# Mutating a minibinder against a DUF1934 protein

The target was a DUF1934 domain-containing protein from Eubacteriales.

Target sequence: MEPNVLLTIEGQQWNNDEKPQAIRLMTEGRLYRKDPAWYVVYDESEATGMEGTKTTMKVGDDGTVSLIRTGSHGLRMSFSAGSRHITRMETPYGDLDVEIYTSVVQTQISDTGGYIHLGYSIDFNNRERMNTRLDVEIKKRN

Starting binder sequence: MKLEYDIEEHKKERREALKILLEVLLEFSEKNGLTKEERREAVKDMMGYVAAFNLGMLPALKKAYEEDKELIEEFVNKR

Structure prediction before any mutation:
């Protein structure tokens, strides 16, 4: 529906001990509650290369976070601390197998906003491990 | 949407991101029996699928794709 929050989203990816500089984006989004979870929704744009994709972050009261993309670049990742999540992505060239290991899930969300902090690593085809940090700040718009 | 990342200043990092993508695709291409032509198309088409697991990686990959054509050709022609 109508956007009601400003999102500041910072991402970092690395495959060794050195962290690159953070990629930071700011966008309007929607924050709403649907028991037992909070939902943060925004549209991707040409700036992220994923125009036509809608991204939803579902923050469950049970401490689980789901990142869901629909549209041109669909996927689903589930995060809970210390967990392993295996998913398969269908592509025109075959299936891409992905394993996600979650190390950090820290969230605090209310009707005035909050934050989502995720730390995870991604394993494609059991070979490459990429460490990722995703940090979202949610501020209610006036 | 406003992206705050100076793509021009991070050449080393985006080249490394491209190398990681190509390693993922090499395994993937062998597993799925892609032809050399399909490998070339897949680099371009699959950046988004791989980058969707990370925030903001796709613009960096696209830039590296344009800058580092030699890495693409090496991947395409590998066994």
């Amino acid at each position: 529906m109508e956007p009601n929050v400003l999102l500041t989203i910072e991402g970092q990816q690395w495959n060794n001990d050195e962290k690159p500089q953070a990629i930071r984006l700011m966008t309007e989004g929607r924050l709403y509650r649907k028991d037992p979870a909070w939902y943060v929704v925004y549209d991707e744009s040409e700036a992220t290369g994923m125009e036509g994709t809608k991204t939803t972050m579902k923050v469950g009261d049970d401490g689980t976070v789901s990142l869901i993309r629909t549209g041109s670049h669909g996927l689903r990742m589930s995060f809970s601390a210390g967990s392993r999540h295996i998913t398969r992505m269908e592509t025109p060239y075959g299936d891409l197998d992905v394993e996600i290991y979650t190390s950090v899930v820290q969230t605090q969300i209310s009707d005035t906003g909050g934050y989502i902090h995720l730390g995870y690593s991604i394993d494609f085809n059991n070979r490459e491990r990429m460490n990722t940090r995703l940090d979202v700040e949610i501020k209610k718009r006036n | 949407m406003k992206l705050e990342y100076d793509i021009e200043e991070h050449k080393k990092e985006r080249r490394e991101a491209l190398k990681i993508l190509l390693e993922v695709l090499l395994e993937f291409s062998e597993k799925n029996g892609l032809t050399k032509e399909e490998r070339r198309e897949a680099v371009k088409d699959m950046m988004g699928y791989v980058a969707a697991f990370n925030l903001g990686m796709l613009p960096a990959l696209k830039k590296a794709y344009e800058e580092d054509k030699e890495l693409i050709e090496e991947f395409v022609n590998k066994r």

All structures and outcomes below were computed predictions, unverified by any measurement.

## Step 1: E38D and A42L

Carrying E38D and A42L, the binder was predicted to attach less firmly than the starting design, which remained the reference. In the binder's second helix, D38 gained a hydrogen bond to target Y93, and L42 reached target T91 as well as Y93. However, the first helix lost its packing against target E128. The bulkier leucine may have disturbed how the helices sat, though it was not tested alone.

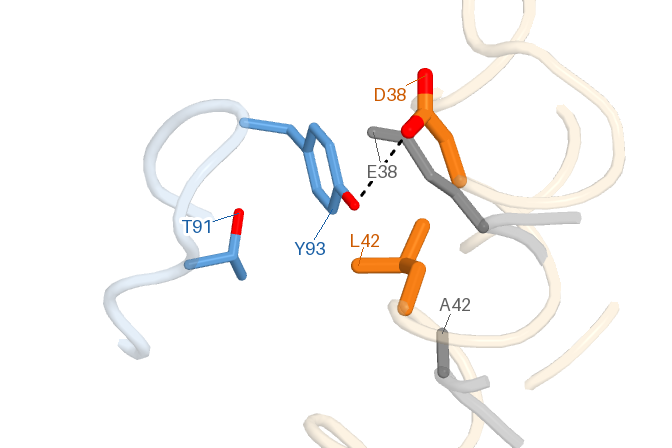
A42L and E38D near target T91 and Y93, with old side chains in gray, new ones in orange and target residues in blue. Only one of the repeated predictions is pictured each time, with dashes for its possible hydrogen bonds; the description keeps to bonds found in a majority of the models.

## Step 2: L3F and K62N

According to the prediction, the L3F/K62N variant bound worse than the reference. On the binder's strand, L3 had rested against target I23, L25 and A47, whereas F3 kept only I23. The binder shifted, and its M1 lost contacts too, suggesting that the ring fitted poorly. In the third helix, K62N removed only a glancing contact with target G49.

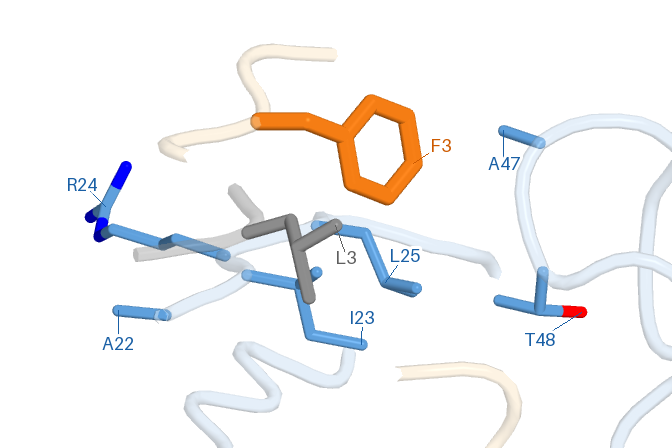
L3F near target I23, L25 and A47, with the old binder laid onto the new pose.

## Step 3: E38K and M46G

The E38K/M46G variant was expected to show weaker binding than the reference. Binder position 38 merely grazed target Y93 with either charge. Further along the second helix, M46 had lain against target T91 and Y93, contacts that glycine could not keep, and binder V50 also left target F124. Glycine both removes packing surface and destabilizes helices, making it the likelier cause.

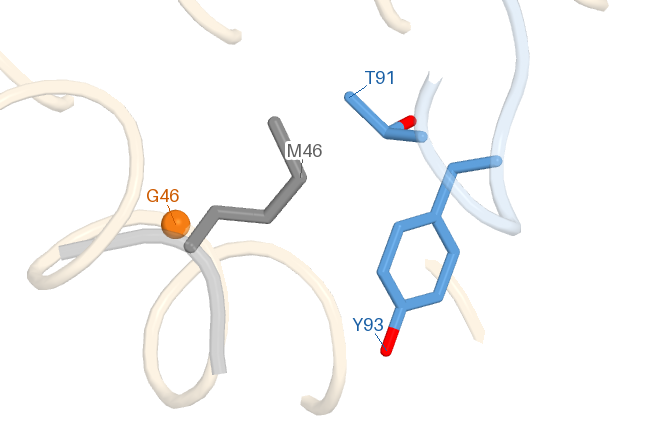
M46G near target T91 and Y93.

## Step 4: I20M and N32F

I20M and N32F, both in the first helix, likely made the design a far looser binder than the reference. Binder I20 had packed against target N15 and M130, while binder N32 had skimmed target Y93, G94 and D95. The variant could not be placed reliably on the target, so no new contacts were available to explain the drop.

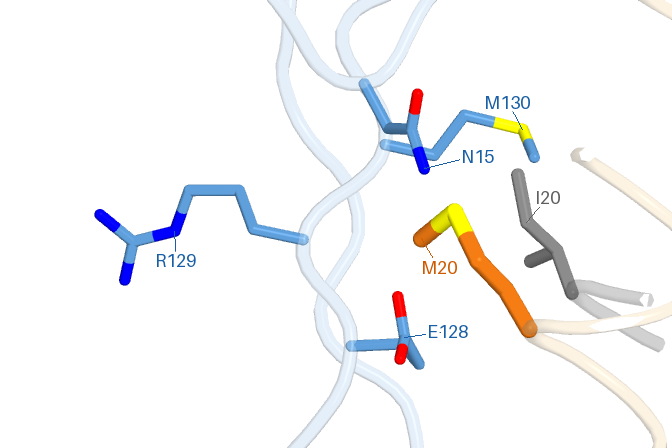
I20M near target N15 and M130, with the variant laid onto the earlier design's pose.

## Step 5: N54G

For N54G, the computed call was no real difference, and the reference stayed. In a binder loop, N54 had touched target Q13 and hydrogen-bonded to target T132. Glycine instead made a backbone hydrogen bond to target R69, and neighboring binder F53 gained contact with target I122. These gains may have offset the loss of the side chain.

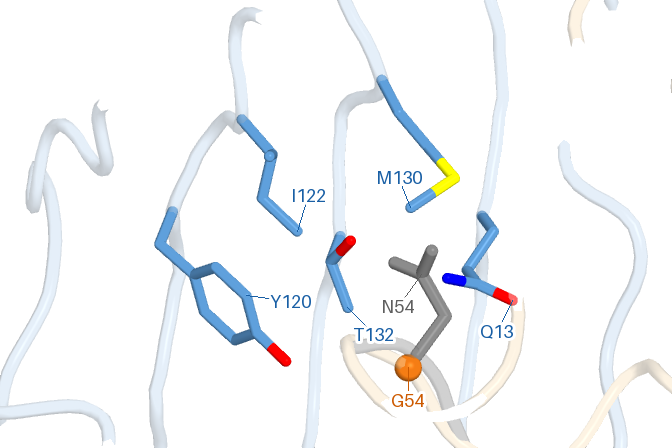
N54G near target Q13, I122 and T132.

## Step 6: F28M

With F28M, the binder was predicted to attach more firmly, and this variant became the reference. In the first helix, F28 had covered target Y93 through L96, whereas methionine touched only Y93 and G94. Binder K31 lost its salt bridge to target D97, but binder N32 gained a hydrogen bond to the backbone of target Y93. The slimmer, flexible side chain perhaps let the helix settle better against this turn.

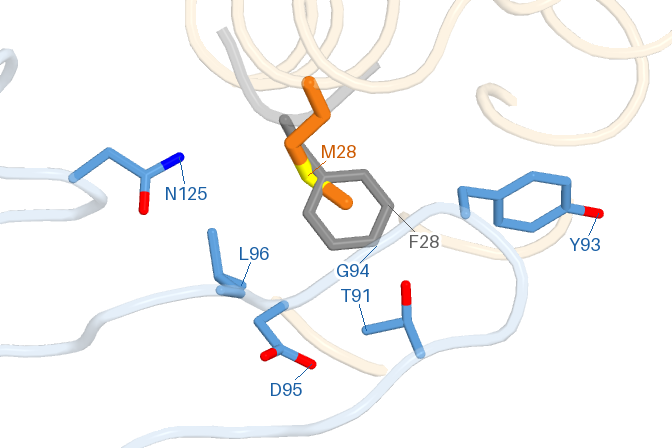
F28M near target Y93, G94, D95 and L96.

## Step 7: R14Y and F53L

The prediction had the R14Y/F53L variant binding worse than the reference. From the second helix, binder F53 had filled a hydrophobic pocket formed by target L75, M77, M89, V98, I122 and F124. Leucine no longer reached M89. Although Y14 in the first helix gained packing against target I23, a less completely filled pocket plausibly mattered more.

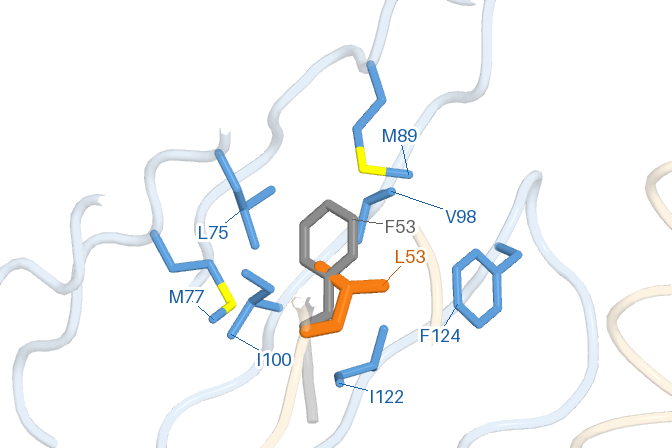
F53L among target L75, M77, M89, V98, I122 and F124.

## Step 8: H10G and V24I

The H10G/V24I variant was expected to bind more strongly than the reference, and both mutations were carried forward with F28M. In the first helix, V24 had touched target F124, and the slightly larger isoleucine added target L96, which binder M28 now reached too. H10G removed a binder loop's contact with target Q21. Fuller hydrophobic packing, a freer loop or both could have accounted for the gain.

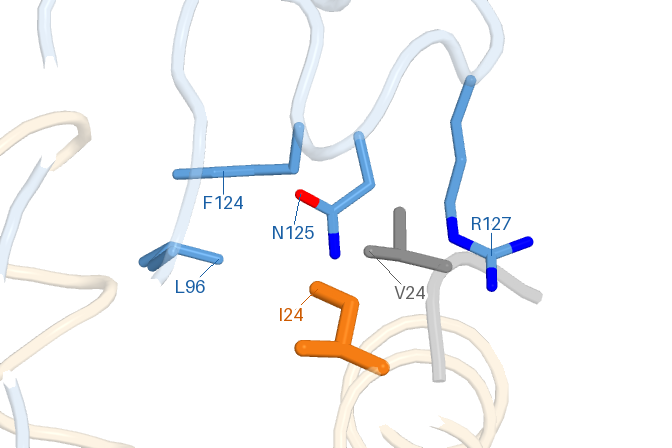
V24I near target L96 and F124.

## Step 9: K2W and Y49S

K2W and Y49S were predicted to make a looser binder than the reference. In the second helix, Y49 had spread across target H73, M89, T91 and P92, of which serine kept only M89. On the binder's strand, W2 lacked the backbone pairing that K2 had made with target M26, and the binder moved. Either loss might have been costly.

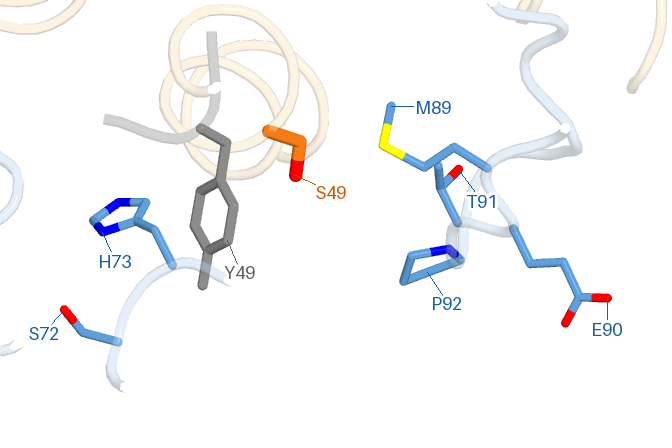
Y49S near target H73, M89, T91 and P92.

## Step 10: E4R and D6K

For E4R and D6K, predicted binding was about the same, so neither was kept. Binder E4 and D6 had paired through their backbones with target R24 and A22, respectively, while R4 and K6 paired with target M26 and R24. The strand had slid by two residues, and E4's salt bridge to target R24 was gone. Pairing in the new register apparently served about as well.

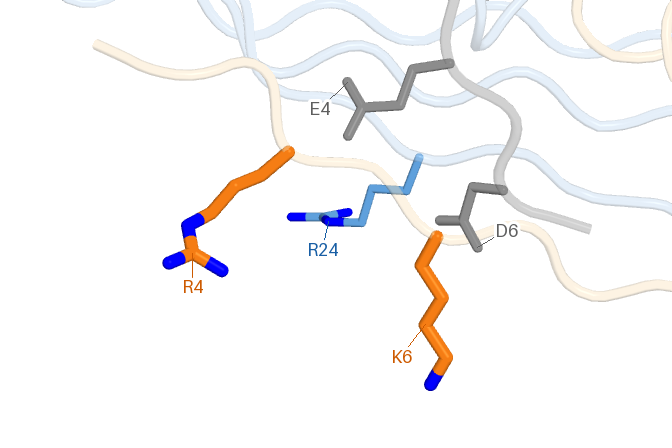
E4R and D6K near target R24, with the old binder laid onto the new pose.

## Step 11: E41L

Carrying E41L, the binder was modelled as attaching less firmly than the reference. This second-helix position only brushed target Y93 before and after, so its own contacts did not explain the result. Further away, binder L3 lost target L25 and binder M28 lost target L96, while the third helix gained some packing.

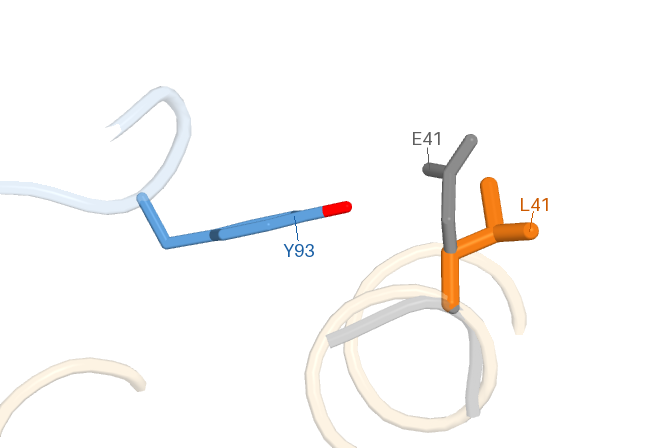
E41L near target Y93, with the old binder laid onto the new pose.

## Step 12: M1R and L3E

According to the prediction, the M1R/L3E variant bound much like the reference, which was retained. Binder M1 and L3 had covered a patch including target I23, L25, Y42 and A47. R1 scarcely reached target E28, but E3 hydrogen-bonded to target S45, and binder E9 to target Q21. Hydrophobic packing at this end of the binder thus seemed replaceable by polar contacts.

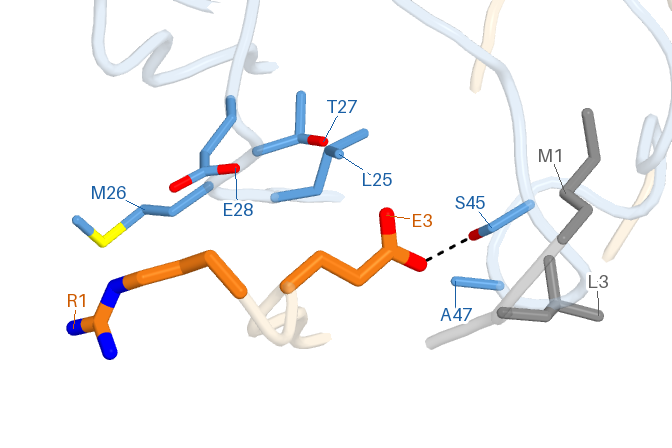
M1R and L3E near target L25, E28 and S45, with the old binder laid onto the new pose.

## Step 13: Y5V and E13D

The Y5V/E13D variant was expected to bind on par with the reference and was not adopted. On the strand, V5 kept the tyrosine's contact with target I23 and added L25, but binder M1 and K2 lost contacts, perhaps cancelling that gain. In the first helix, E13D left a negative charge near target E18, so any repulsion presumably persisted.

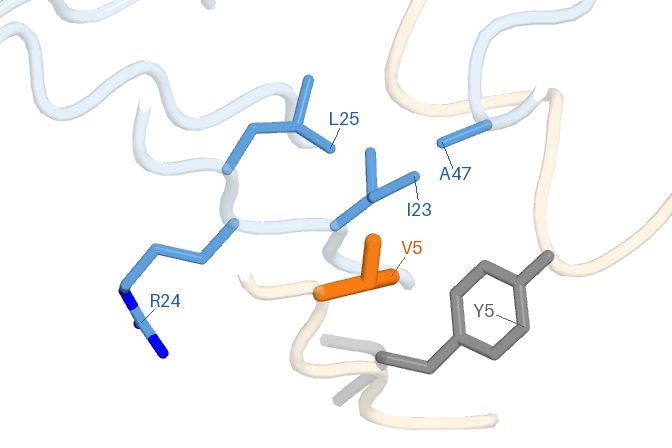
Y5V near target I23 and L25, with the old binder laid onto the new pose.

## Step 14: E9K and E27D

E9K and E27D made the design a looser binder than the reference in the prediction. Binder E9, in a loop, had made no lasting contact, whereas K9 formed a backbone hydrogen bond to target Q21. In the first helix, D27 preserved the salt bridge to target R127. Neither explained the decline, although binder M28 lost target L96 and binder F53 lost target T87.

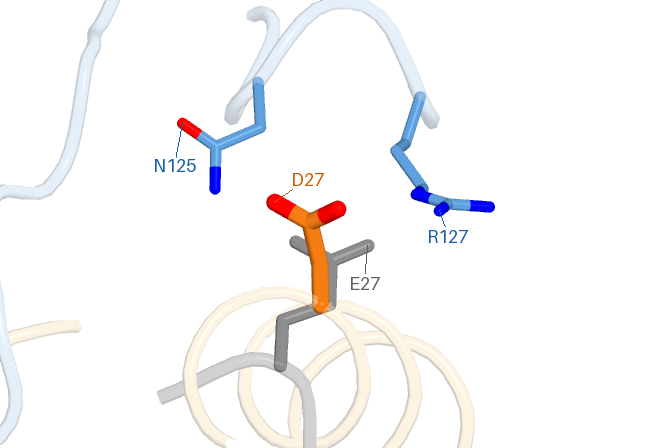
E27D near target N125 and R127.

## Step 15: D45V and F53R

For D45V and F53R, the computed call was far worse binding than the reference. In the second helix, V45 still lay against target Y93 but could not make the aspartate's hydrogen bond. R53 stayed in the hydrophobic pocket, among target L75, M77, M89, I122 and F124. Burying a charge there was probably expensive despite the retained contacts, though the lost hydrogen bond may have contributed.

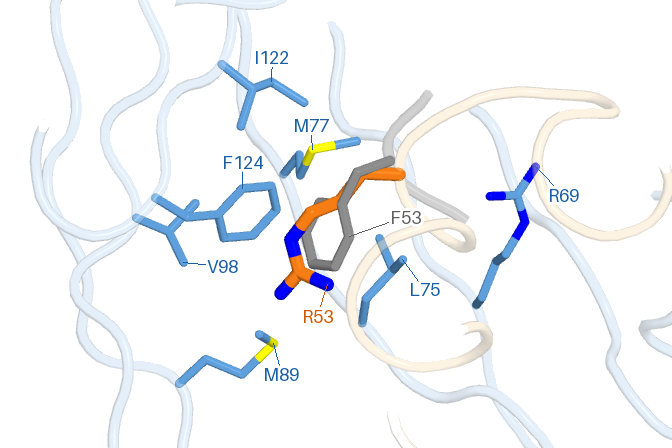
F53R among target L75, M77, M89, I122 and F124.

## Step 16: A51S and L55P

With A51S and L55P, the binder was predicted to attach less firmly than the reference. At the start of the third helix, L55 had nestled against target G11, I23 and L25, whereas proline touched L134 instead. In the second helix, A51S removed only faint contacts with target T48, M50 and R69. Losing the leucine's reach across the target's sheet seemed the likelier cause.

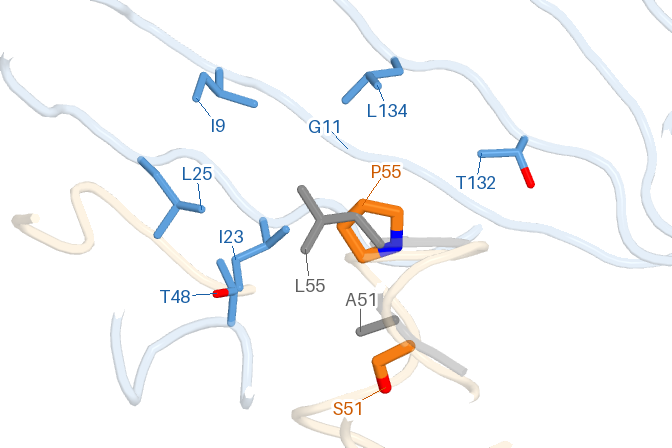
L55P and A51S near target G11, I23, L25, T48 and L134.

## Step 17: E4L and A42G

According to the prediction, the E4L/A42G variant bound better than the reference and replaced it. Binder L4 gave up the salt bridge to target R24 but kept the backbone pairing and packed along target R24, L25 and M26. Binder Y5 also gained backbone pairing with target R24, while G42 nearly lost the alanine's contact with target Y93. A better-seated strand may have helped, as may extra room beside that tyrosine.

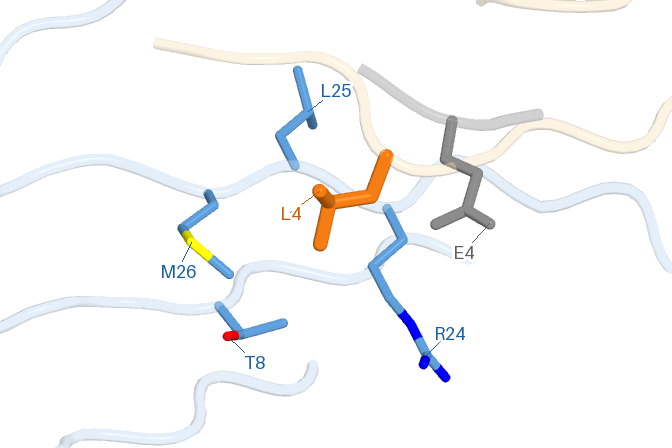
E4L near target R24, L25 and M26.

## Step 18: A52M

The A52M variant was expected to show weaker binding than the reference and was dropped. In the second helix, M52 kept the alanine's backbone hydrogen bond to target R69 and added packing against target M50, R69, H73, L75 and M89, while binder E9 lost target K19. The contacts offered no clear explanation, though the long side chain may have crowded the site.

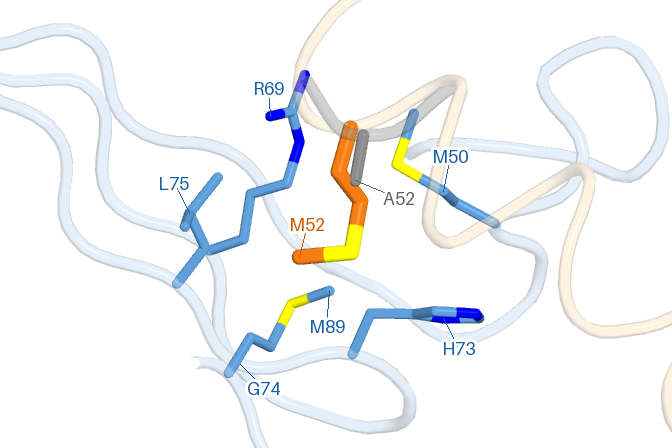
A52M near target M50, R69, H73, L75 and M89.

## The resulting design

The best design carried E4L, H10G, V24I, F28M and A42G, and was predicted to bind far better than the start, with a confidently modelled interface.

Final binder sequence: MKLLYDIEEGKKERREALKILLEILLEMSEKNGLTKEERREGVKDMMGYVAAFNLGMLPALKKAYEEDKELIEEFVNKR

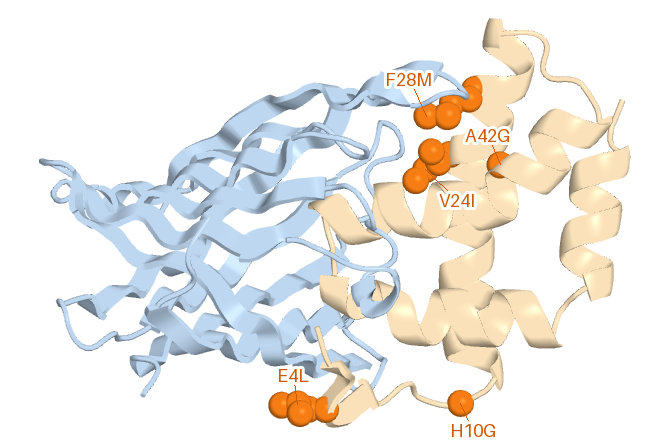
The whole final complex, with the target in pale blue, the binder in pale orange and side chains that differ from the start as orange spheres.

## What the predictions favored

The predictions favored a hydrophobic center, with binder F53 in the pocket around target L75, M77 and M89, binder Y49 across target T91 and P92, and binder L55 against target G11 and I23. Around target Y93, they favored flexible M28, accompanied by packing from binder M46, hydrogen bonds from binder N32 and D45, and a small residue at position 42. Binder I24 extended the nonpolar surface to target L96 and F124.

The binder's strand paired with the target's edge from A22 to M26. It tolerated several charged substitutions, but the best design had leucine at position 4.

Changes to avoid included a charged or smaller residue at binder position 53, short side chains at 46 and 49, proline at 55, aromatic rings at 2 and 3, leucine at 41 or 42, methionine at 52, and the I20M/N32F and E9K/E27D pairs. Of these preferences, only those at positions 28, 41 and 52 came from single mutations, and the rest were inferred from paired changes and modelled contacts.